Side-chain changes in a minibinder against a Flavobacteriaceae sorting domain protein

The target is a secretion system C-terminal sorting domain-containing protein from Flavobacteriaceae, and the sequence used may be one domain of it. The site consists mostly of strands and loops, where hydrophobic side chains lie among several lysines.

Target sequence: MVDEFIWTDASTLSTENFENTEFSVYPNPASNGFVNITTASNEAINVSVFDVLGKKVLSQTINNRLNVSSLKSGVYILNLNQNGATTTKKLVIK

Starting 94-residue minibinder: SEAAELSPENVGRRAKVIVAFVRHLATDDEIKAYDVRDIVRILRGYIRRVRRAARRSGSRRLFRFVRLFRRLLRILIILYRAAKIRDAIEAANQ

Predicted starting complex, target first:
């Protein structure tokens, strides 16, 4: 097995850059138990949140506000999906 | 359960997300050093848990994941050092 396995999947990350979907996530860092997520569309957003060990810790369909009051302080990855368009964002919870 | 969470199948699913997480951090020029430091600490602990499970079971798959996670840990340490320098430069420019 070649020790370069880590970087062979780089192409999967680059596909997000071509979908031209803009999500705004704020406040980031979040400290009040919620995060606003906005786009140009008013359509629902499917949100998945992963911790640093790759465990999905939250999954919710929202319009513009994600309740993160159940999440401990730390760094997370958001996977945001709207109409098949997918973006990932870093989220910091204080 | 700890035994179920450290099965080769569960560790494999998490590994895919952890790889994506580290790749996302590698292109994040705003991540703070203290956040990367916390991620390093957490991953180091997970590596010990997976290695212990690998030794108990003799699983070659789990040993392969330990090796992958150790490589990711080295990348994170490099990212931590880069973030420390960036944070220091930003502080000096205040």
């Amino acid at each position: 097995m070649v020790d370069e396995f880590i970087w062979t999947d780089a192409s999967t990350l680059s596909t997000e850059n071509f979908e031209n979907t803009e999500f705004s996530v704020y406040p980031n860092p979040a400290s009040n138990g919620f995060v606003n997520i906005t786009t140009a569309s008013n359509e629902a957003i499917n949100v998945s949140v992963f911790d640093v060990l790759g465990k999905k810790v939250l999954s919710q369909t929202i319009n513009n506000r994600l309740n993160v009051s159940s999440l401990k302080s730390g760094v997370y990855i958001l996977n945001l999906n709207q109409n098949g368009a997918t973006t990932t964002k870093k989220l910091v919870i204080k | 359960s700890e035994a179920a969470e450290l099965s080769p199948e569960n560790v494999g699913r998490r590994a895919k997300v952890i790889v994506a997480f580290v790749r996302h951090l590698a292109t994040d020029d705003e991540i703070k050093a203290y956040d990367v430091r916390d991620i390093v600490r957490i991953l180091r602990g997970y590596i010990r848990r997976v290695r212990r499970a690998a030794r108990r079971s003799g699983s070659r798959r789990l040993f392969r994941f330990v090796r992958l996670f150790r490589r990711l840990l080295r990348i994170l340490i490099i990212l931590y050092r880069a973030a420390k320098i960036r944070d220091a430069i930003e502080a000096a420019n205040q």

All structures and binding effects are computed predictions and may be mistaken. Each mutant makes one change to the parent sequence, meaning the best binder up to that point.

Arg23→Lys alters a residue in binder helix 2 that rests against target Trp7. For this mutant, predicted association with the target is on par with the parent sequence, which is retained. Lysine also meets Trp7, suggesting that either long, basic side chain serves.

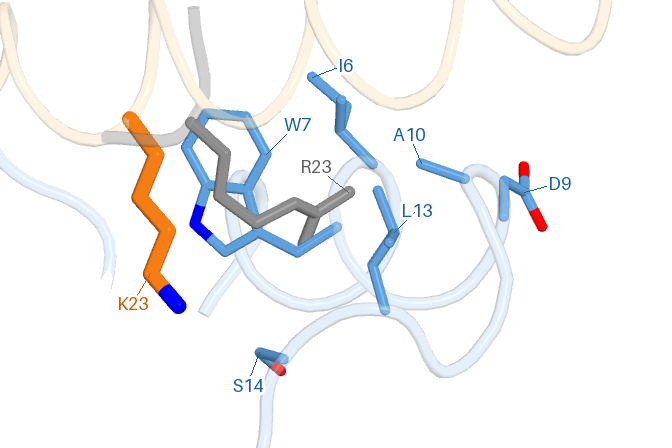
Arg23→Lys, with the old side chain in gray, the new one in orange, and target residues including Trp7 and Leu13 in blue. Here and below, any dashes link polar atoms that lie close in one sampled model; the text follows the consensus of the predictions, so the two can differ.

Arg14→Gln shortens and neutralizes a helix 2 side chain lying against target Leu53 and Lys55. The mutant is predicted to be far less able to bind. It cannot be placed reliably on the target, so its contacts are unknown, but arginine's reach or charged head may help seat this loop.

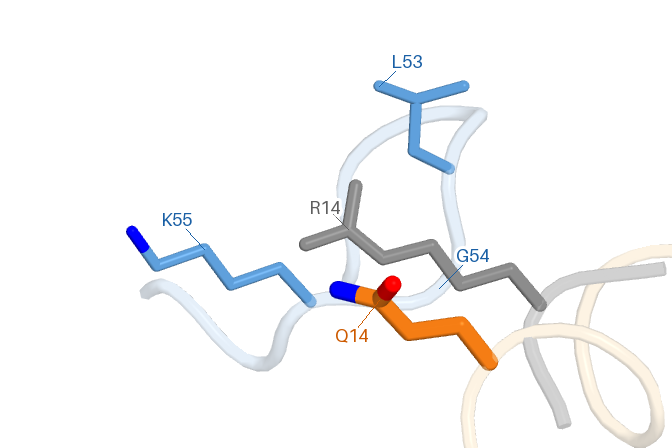
Arg14→Gln beside target Leu53, Gly54 and Lys55.

Arg replaces an acidic helix 3 residue in Asp35→Arg, where the aspartate touches only target Val75. Relative to the parent sequence, the change greatly strengthens modelled association and is carried forward. Arginine keeps Val75 and adds target Val92. Its long, flexible stem probably covers these strand valines better than a short carboxylate can, while leaving its charge exposed to water.

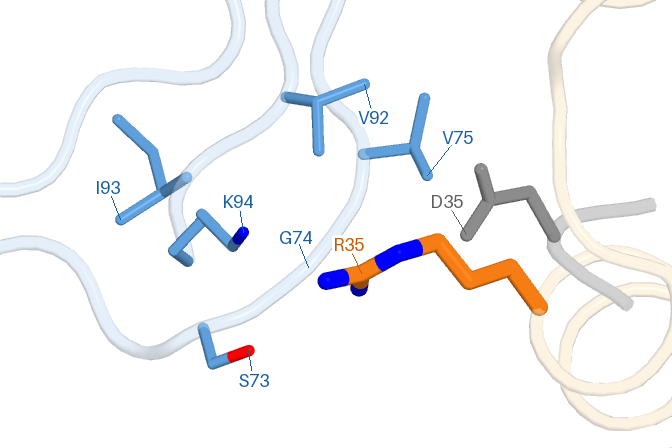
Asp35→Arg near target Val75, Val92 and Ile93.

His24→Leu replaces a helix 2 residue that now contacts target Ile77, Thr88, Lys89 and Lys90, with hydrogen bonds to the Thr88 backbone and side chain. The predicted effect on binding is neutral, and histidine stays. Leucine gives up both bonds and the Lys90 contact, so its nonpolar packing on the other three residues may compensate.

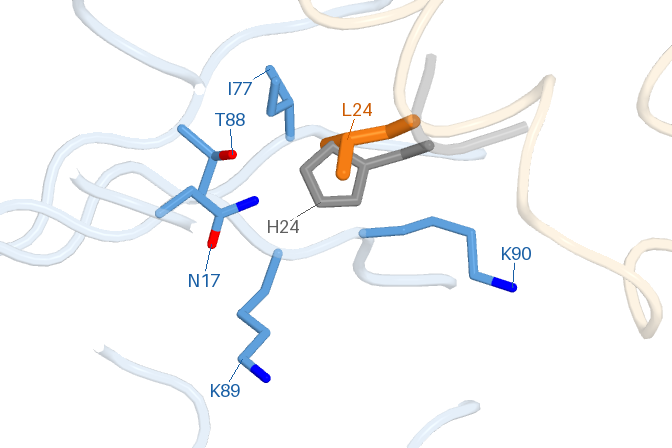
His24→Leu with target Ile77, Thr88, Lys89 and Lys90.

Arg61→Leu removes a charge from a helix 4 position that has no persistent target contact. Computed association is about level with the parent sequence, and the change is not kept. Leucine likewise finds no partner, consistent with a position outside the interface.

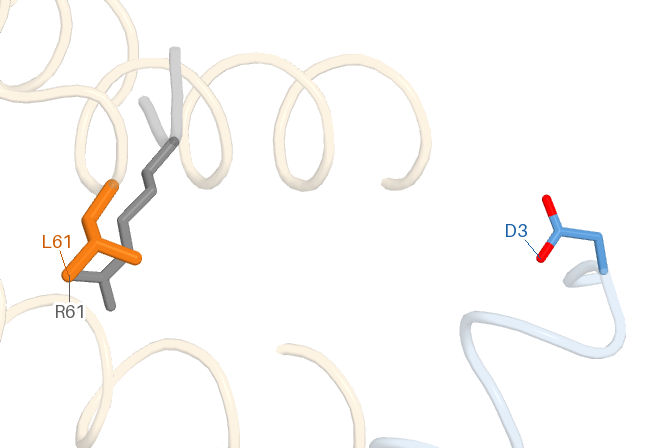
Arg61→Leu shown with target Asp3.

His24→Phe puts a larger, nonpolar ring in place of the histidine bonded to target Thr88. This mutant is expected to bind much less well. Phenylalanine touches target Phe18, Ile77, Thr88 and Lys89 without hydrogen bonding. Because leucine loses the same bonds harmlessly, the bulk and rigidity of the ring are the likelier problem.

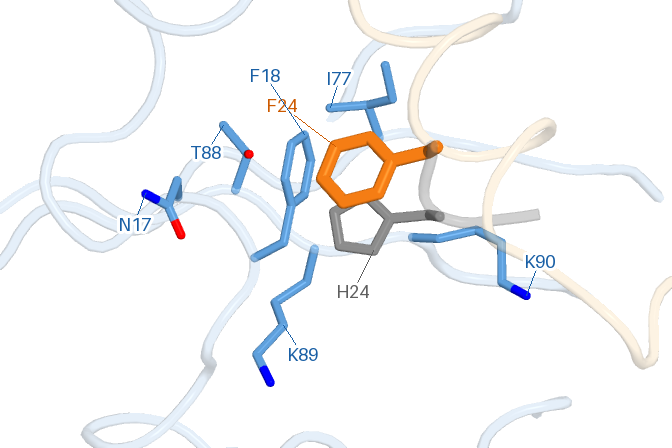
His24→Phe among target Phe18, Ile77, Thr88 and Lys89.

Arg23→Glu reverses the charge of a residue that only grazes target Ser14 in the current parent sequence. The change leaves predicted association essentially unaltered and is set aside. Glutamate makes no lasting contact. Elsewhere, binder Arg14 and Arg35 gain hydrogen bonds to the backbones of target Leu53 and Ile93, respectively, and binder Phe21 reaches target Asp51. Charge at position 23 seems to matter little.

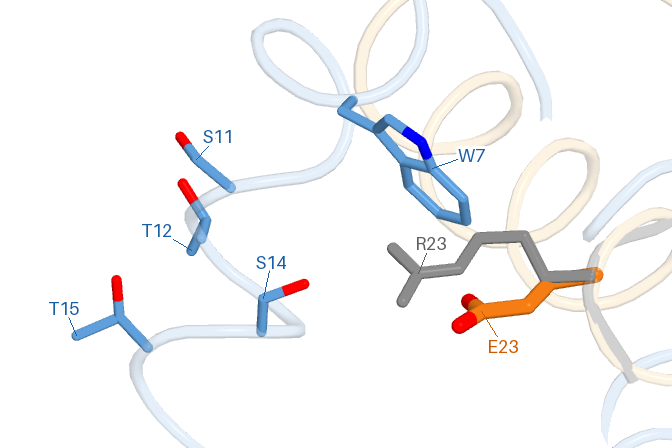
Arg23→Glu with target Trp7, Ser14 and Thr15.

Arg14→Met substitutes a flexible, nonpolar chain for the arginine spanning target Leu53, Gly54 and Lys55. The predicted effect is a large reduction in binding. No dependable bound arrangement emerges. Together with the glutamine result, this suggests that the position needs arginine's full length or its positively charged guanidinium group.

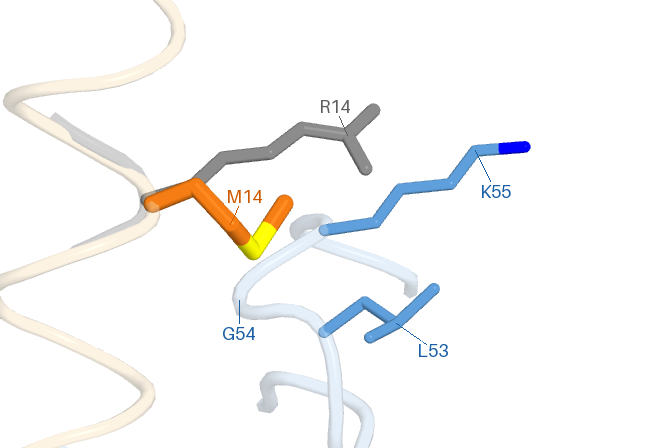
Arg14→Met, laid onto the earlier design's pose, beside target Leu53, Gly54 and Lys55.

Ile39→Tyr introduces an aromatic ring where helix 3 meets target Val52 and Val75. Modelled association is disfavored relative to the parent sequence. Tyrosine retains both contacts and hydrogen bonds to the Val75 backbone, but the binder shifts. Its Arg35 loses target Val75 and Val92, and its Phe21 trades target Tyr76 for Asp51. Accommodating the ring apparently costs more than the new bond returns.

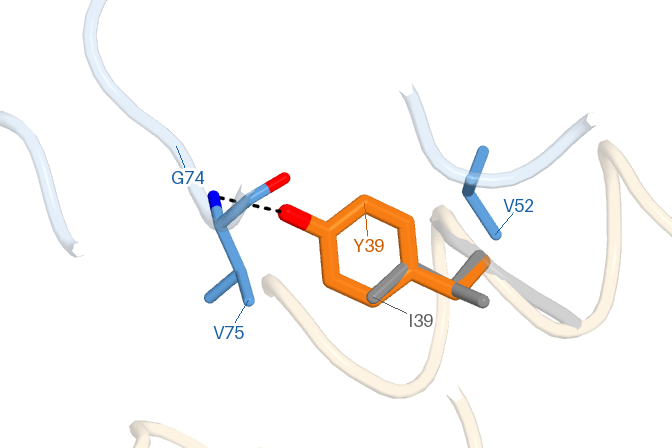
Ile39→Tyr, with the old binder laid onto the new pose, near target Val52, Gly74 and Val75.

Asp28→Trp replaces a binder loop residue that forms a salt bridge with target Lys90. The mutant is predicted to be a far poorer binder. Tryptophan spreads over target Val75, Lys90 and Val92 but cannot pair with the lysine's charge, which suggests that the salt bridge is worth more than the added packing.

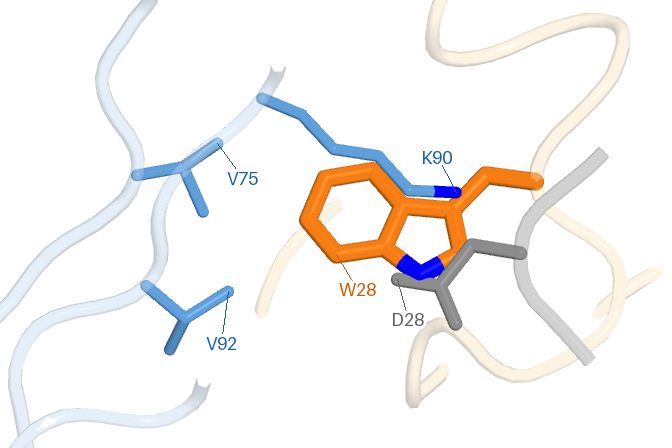
Asp28→Trp with target Val75, Lys90 and Val92.

Ile39→Val trims one carbon from the side chain touching target Val52 and Val75. Relative to the parent sequence, this weakens computed association. Valine reaches only Val52. With tyrosine also disfavored, isoleucine appears sized to bridge both target valines without displacing the binder.

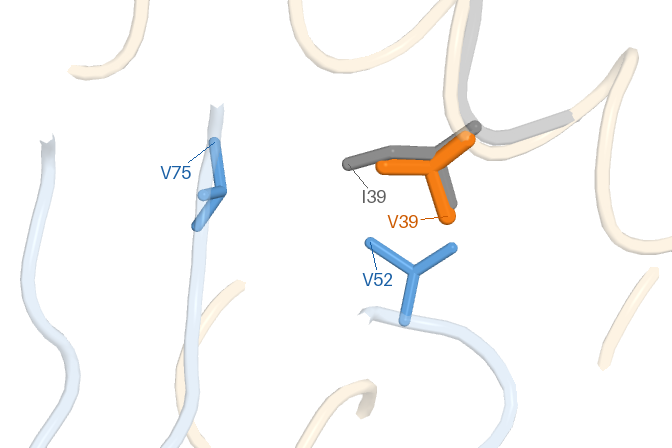
Ile39→Val beside target Val52 and Val75.

Arg35→Tyr exchanges the arginine lying across target Val75 and Val92 for a neutral aromatic residue. The expected effect on binding is a reduction. Tyrosine keeps both valines and adds target Gly74, while binder Ala20 gains target Leu13. These contacts do not explain the loss, which may reflect arginine's flexibility or charge.

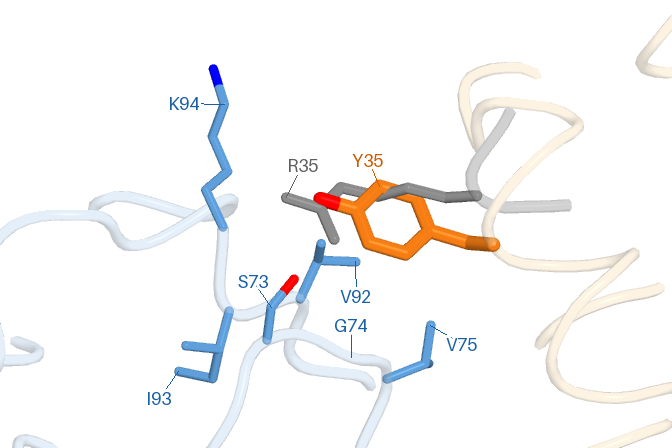
Arg35→Tyr near target Gly74, Val75 and Val92.

Phe21→Leu places a smaller, aliphatic side chain where helix 2 presses on target Val52, Val75, Tyr76 and Ile77. Predicted association is strongly favored over the parent sequence, and the change is carried forward. Leucine keeps only Val52 and Ile77, but binder Val17 now reaches target Ile77 and binder Arg23 hydrogen bonds to target Thr88. Removing the ring may let the helix settle more snugly against the strands.

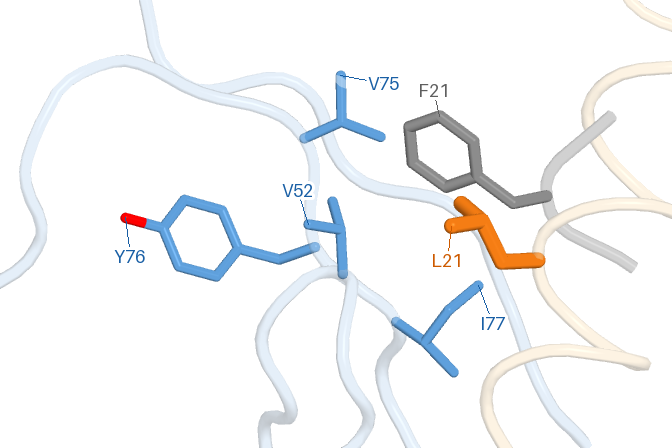
Phe21→Leu among target Val52, Val75, Tyr76 and Ile77.

Leu25→Pro changes a helix 2 residue that just brushes target Lys90. The mutant is computed to be far less able to bind. Its placement on the target is uncertain. Proline lacks the backbone amide hydrogen used in helical bonding and probably distorts a helix that supplies much of the interface.

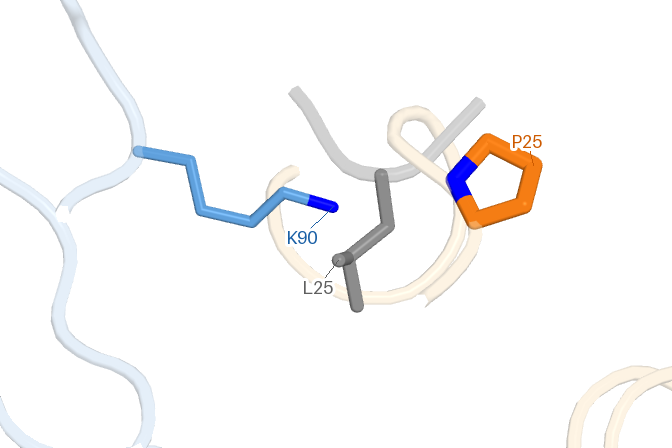
Leu25→Pro shown with target Lys90.

Leu68→Tyr enlarges a helix 4 residue that has no stable target contact in this parent sequence. Predicted association is about the same, and leucine is retained. Tyrosine reaches target Val2, while the bond from binder Arg23 to target Thr88 disappears. The two effects may cancel, or both may be minor.

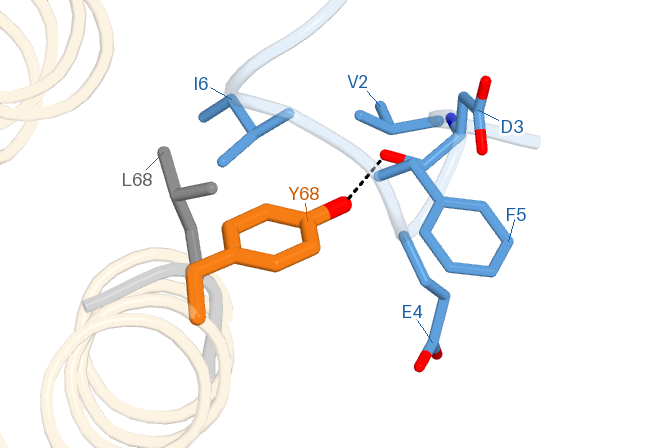
Leu68→Tyr near target Val2, Phe5 and Ile6.

Leu43→Ile moves the branch point of a helix 3 side chain in marginal contact with target Leu53. The modelled effect on binding is neutral, and the parent sequence stands. Isoleucine only skims target Val52 and Leu53, probably too lightly for the difference in shape to matter.

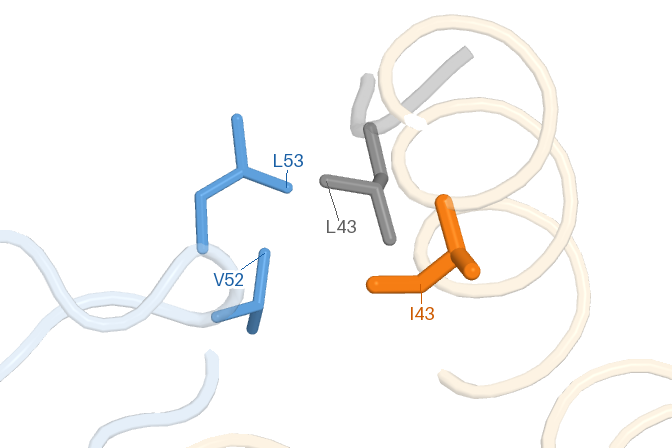
Leu43→Ile beside target Val52 and Leu53.

The best design overall carries Asp35→Arg and Phe21→Leu. Its interface is modelled with confidence, and it is predicted to bind far better than the starting design.

Final sequence: SEAAELSPENVGRRAKVIVALVRHLATDDEIKAYRVRDIVRILRGYIRRVRRAARRSGSRRLFRFVRLFRRLLRILIILYRAAKIRDAIEAANQ

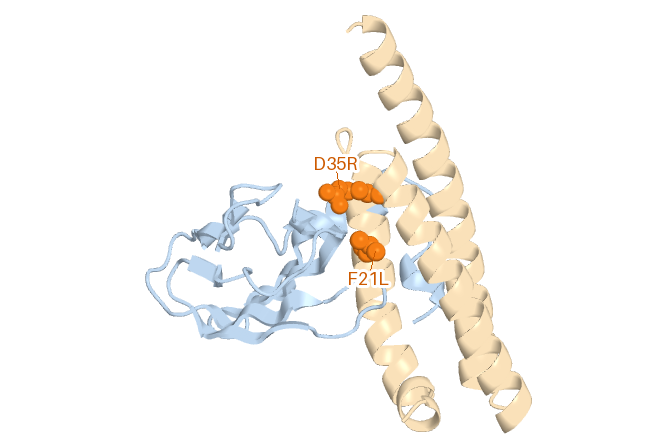
The whole final complex, with the target in pale blue, the binder in pale orange, and the side chains from Phe21→Leu and Asp35→Arg as orange spheres.

The predictions favor a binder whose helices 2 and 3 cover target Val52, Leu53, Val75 and Ile77 with closely fitted hydrophobic side chains, notably leucine at binder position 21 and isoleucine at 39. Around this core they favor binder Arg14 on the target loop from Leu53 to Lys55, binder Arg35 across target Val75 and Val92, and binder Asp28 paired with target Lys90. Binder position 24 accepts histidine or leucine, and positions 23, 43, 61 and 68 tolerate the changes tried. The predictions argue against bulky aromatic rings at 21, 24, 28, 35 and 39, even where these add contacts, and against shortening Ile39, neutralizing Arg14 or placing proline within helix 2.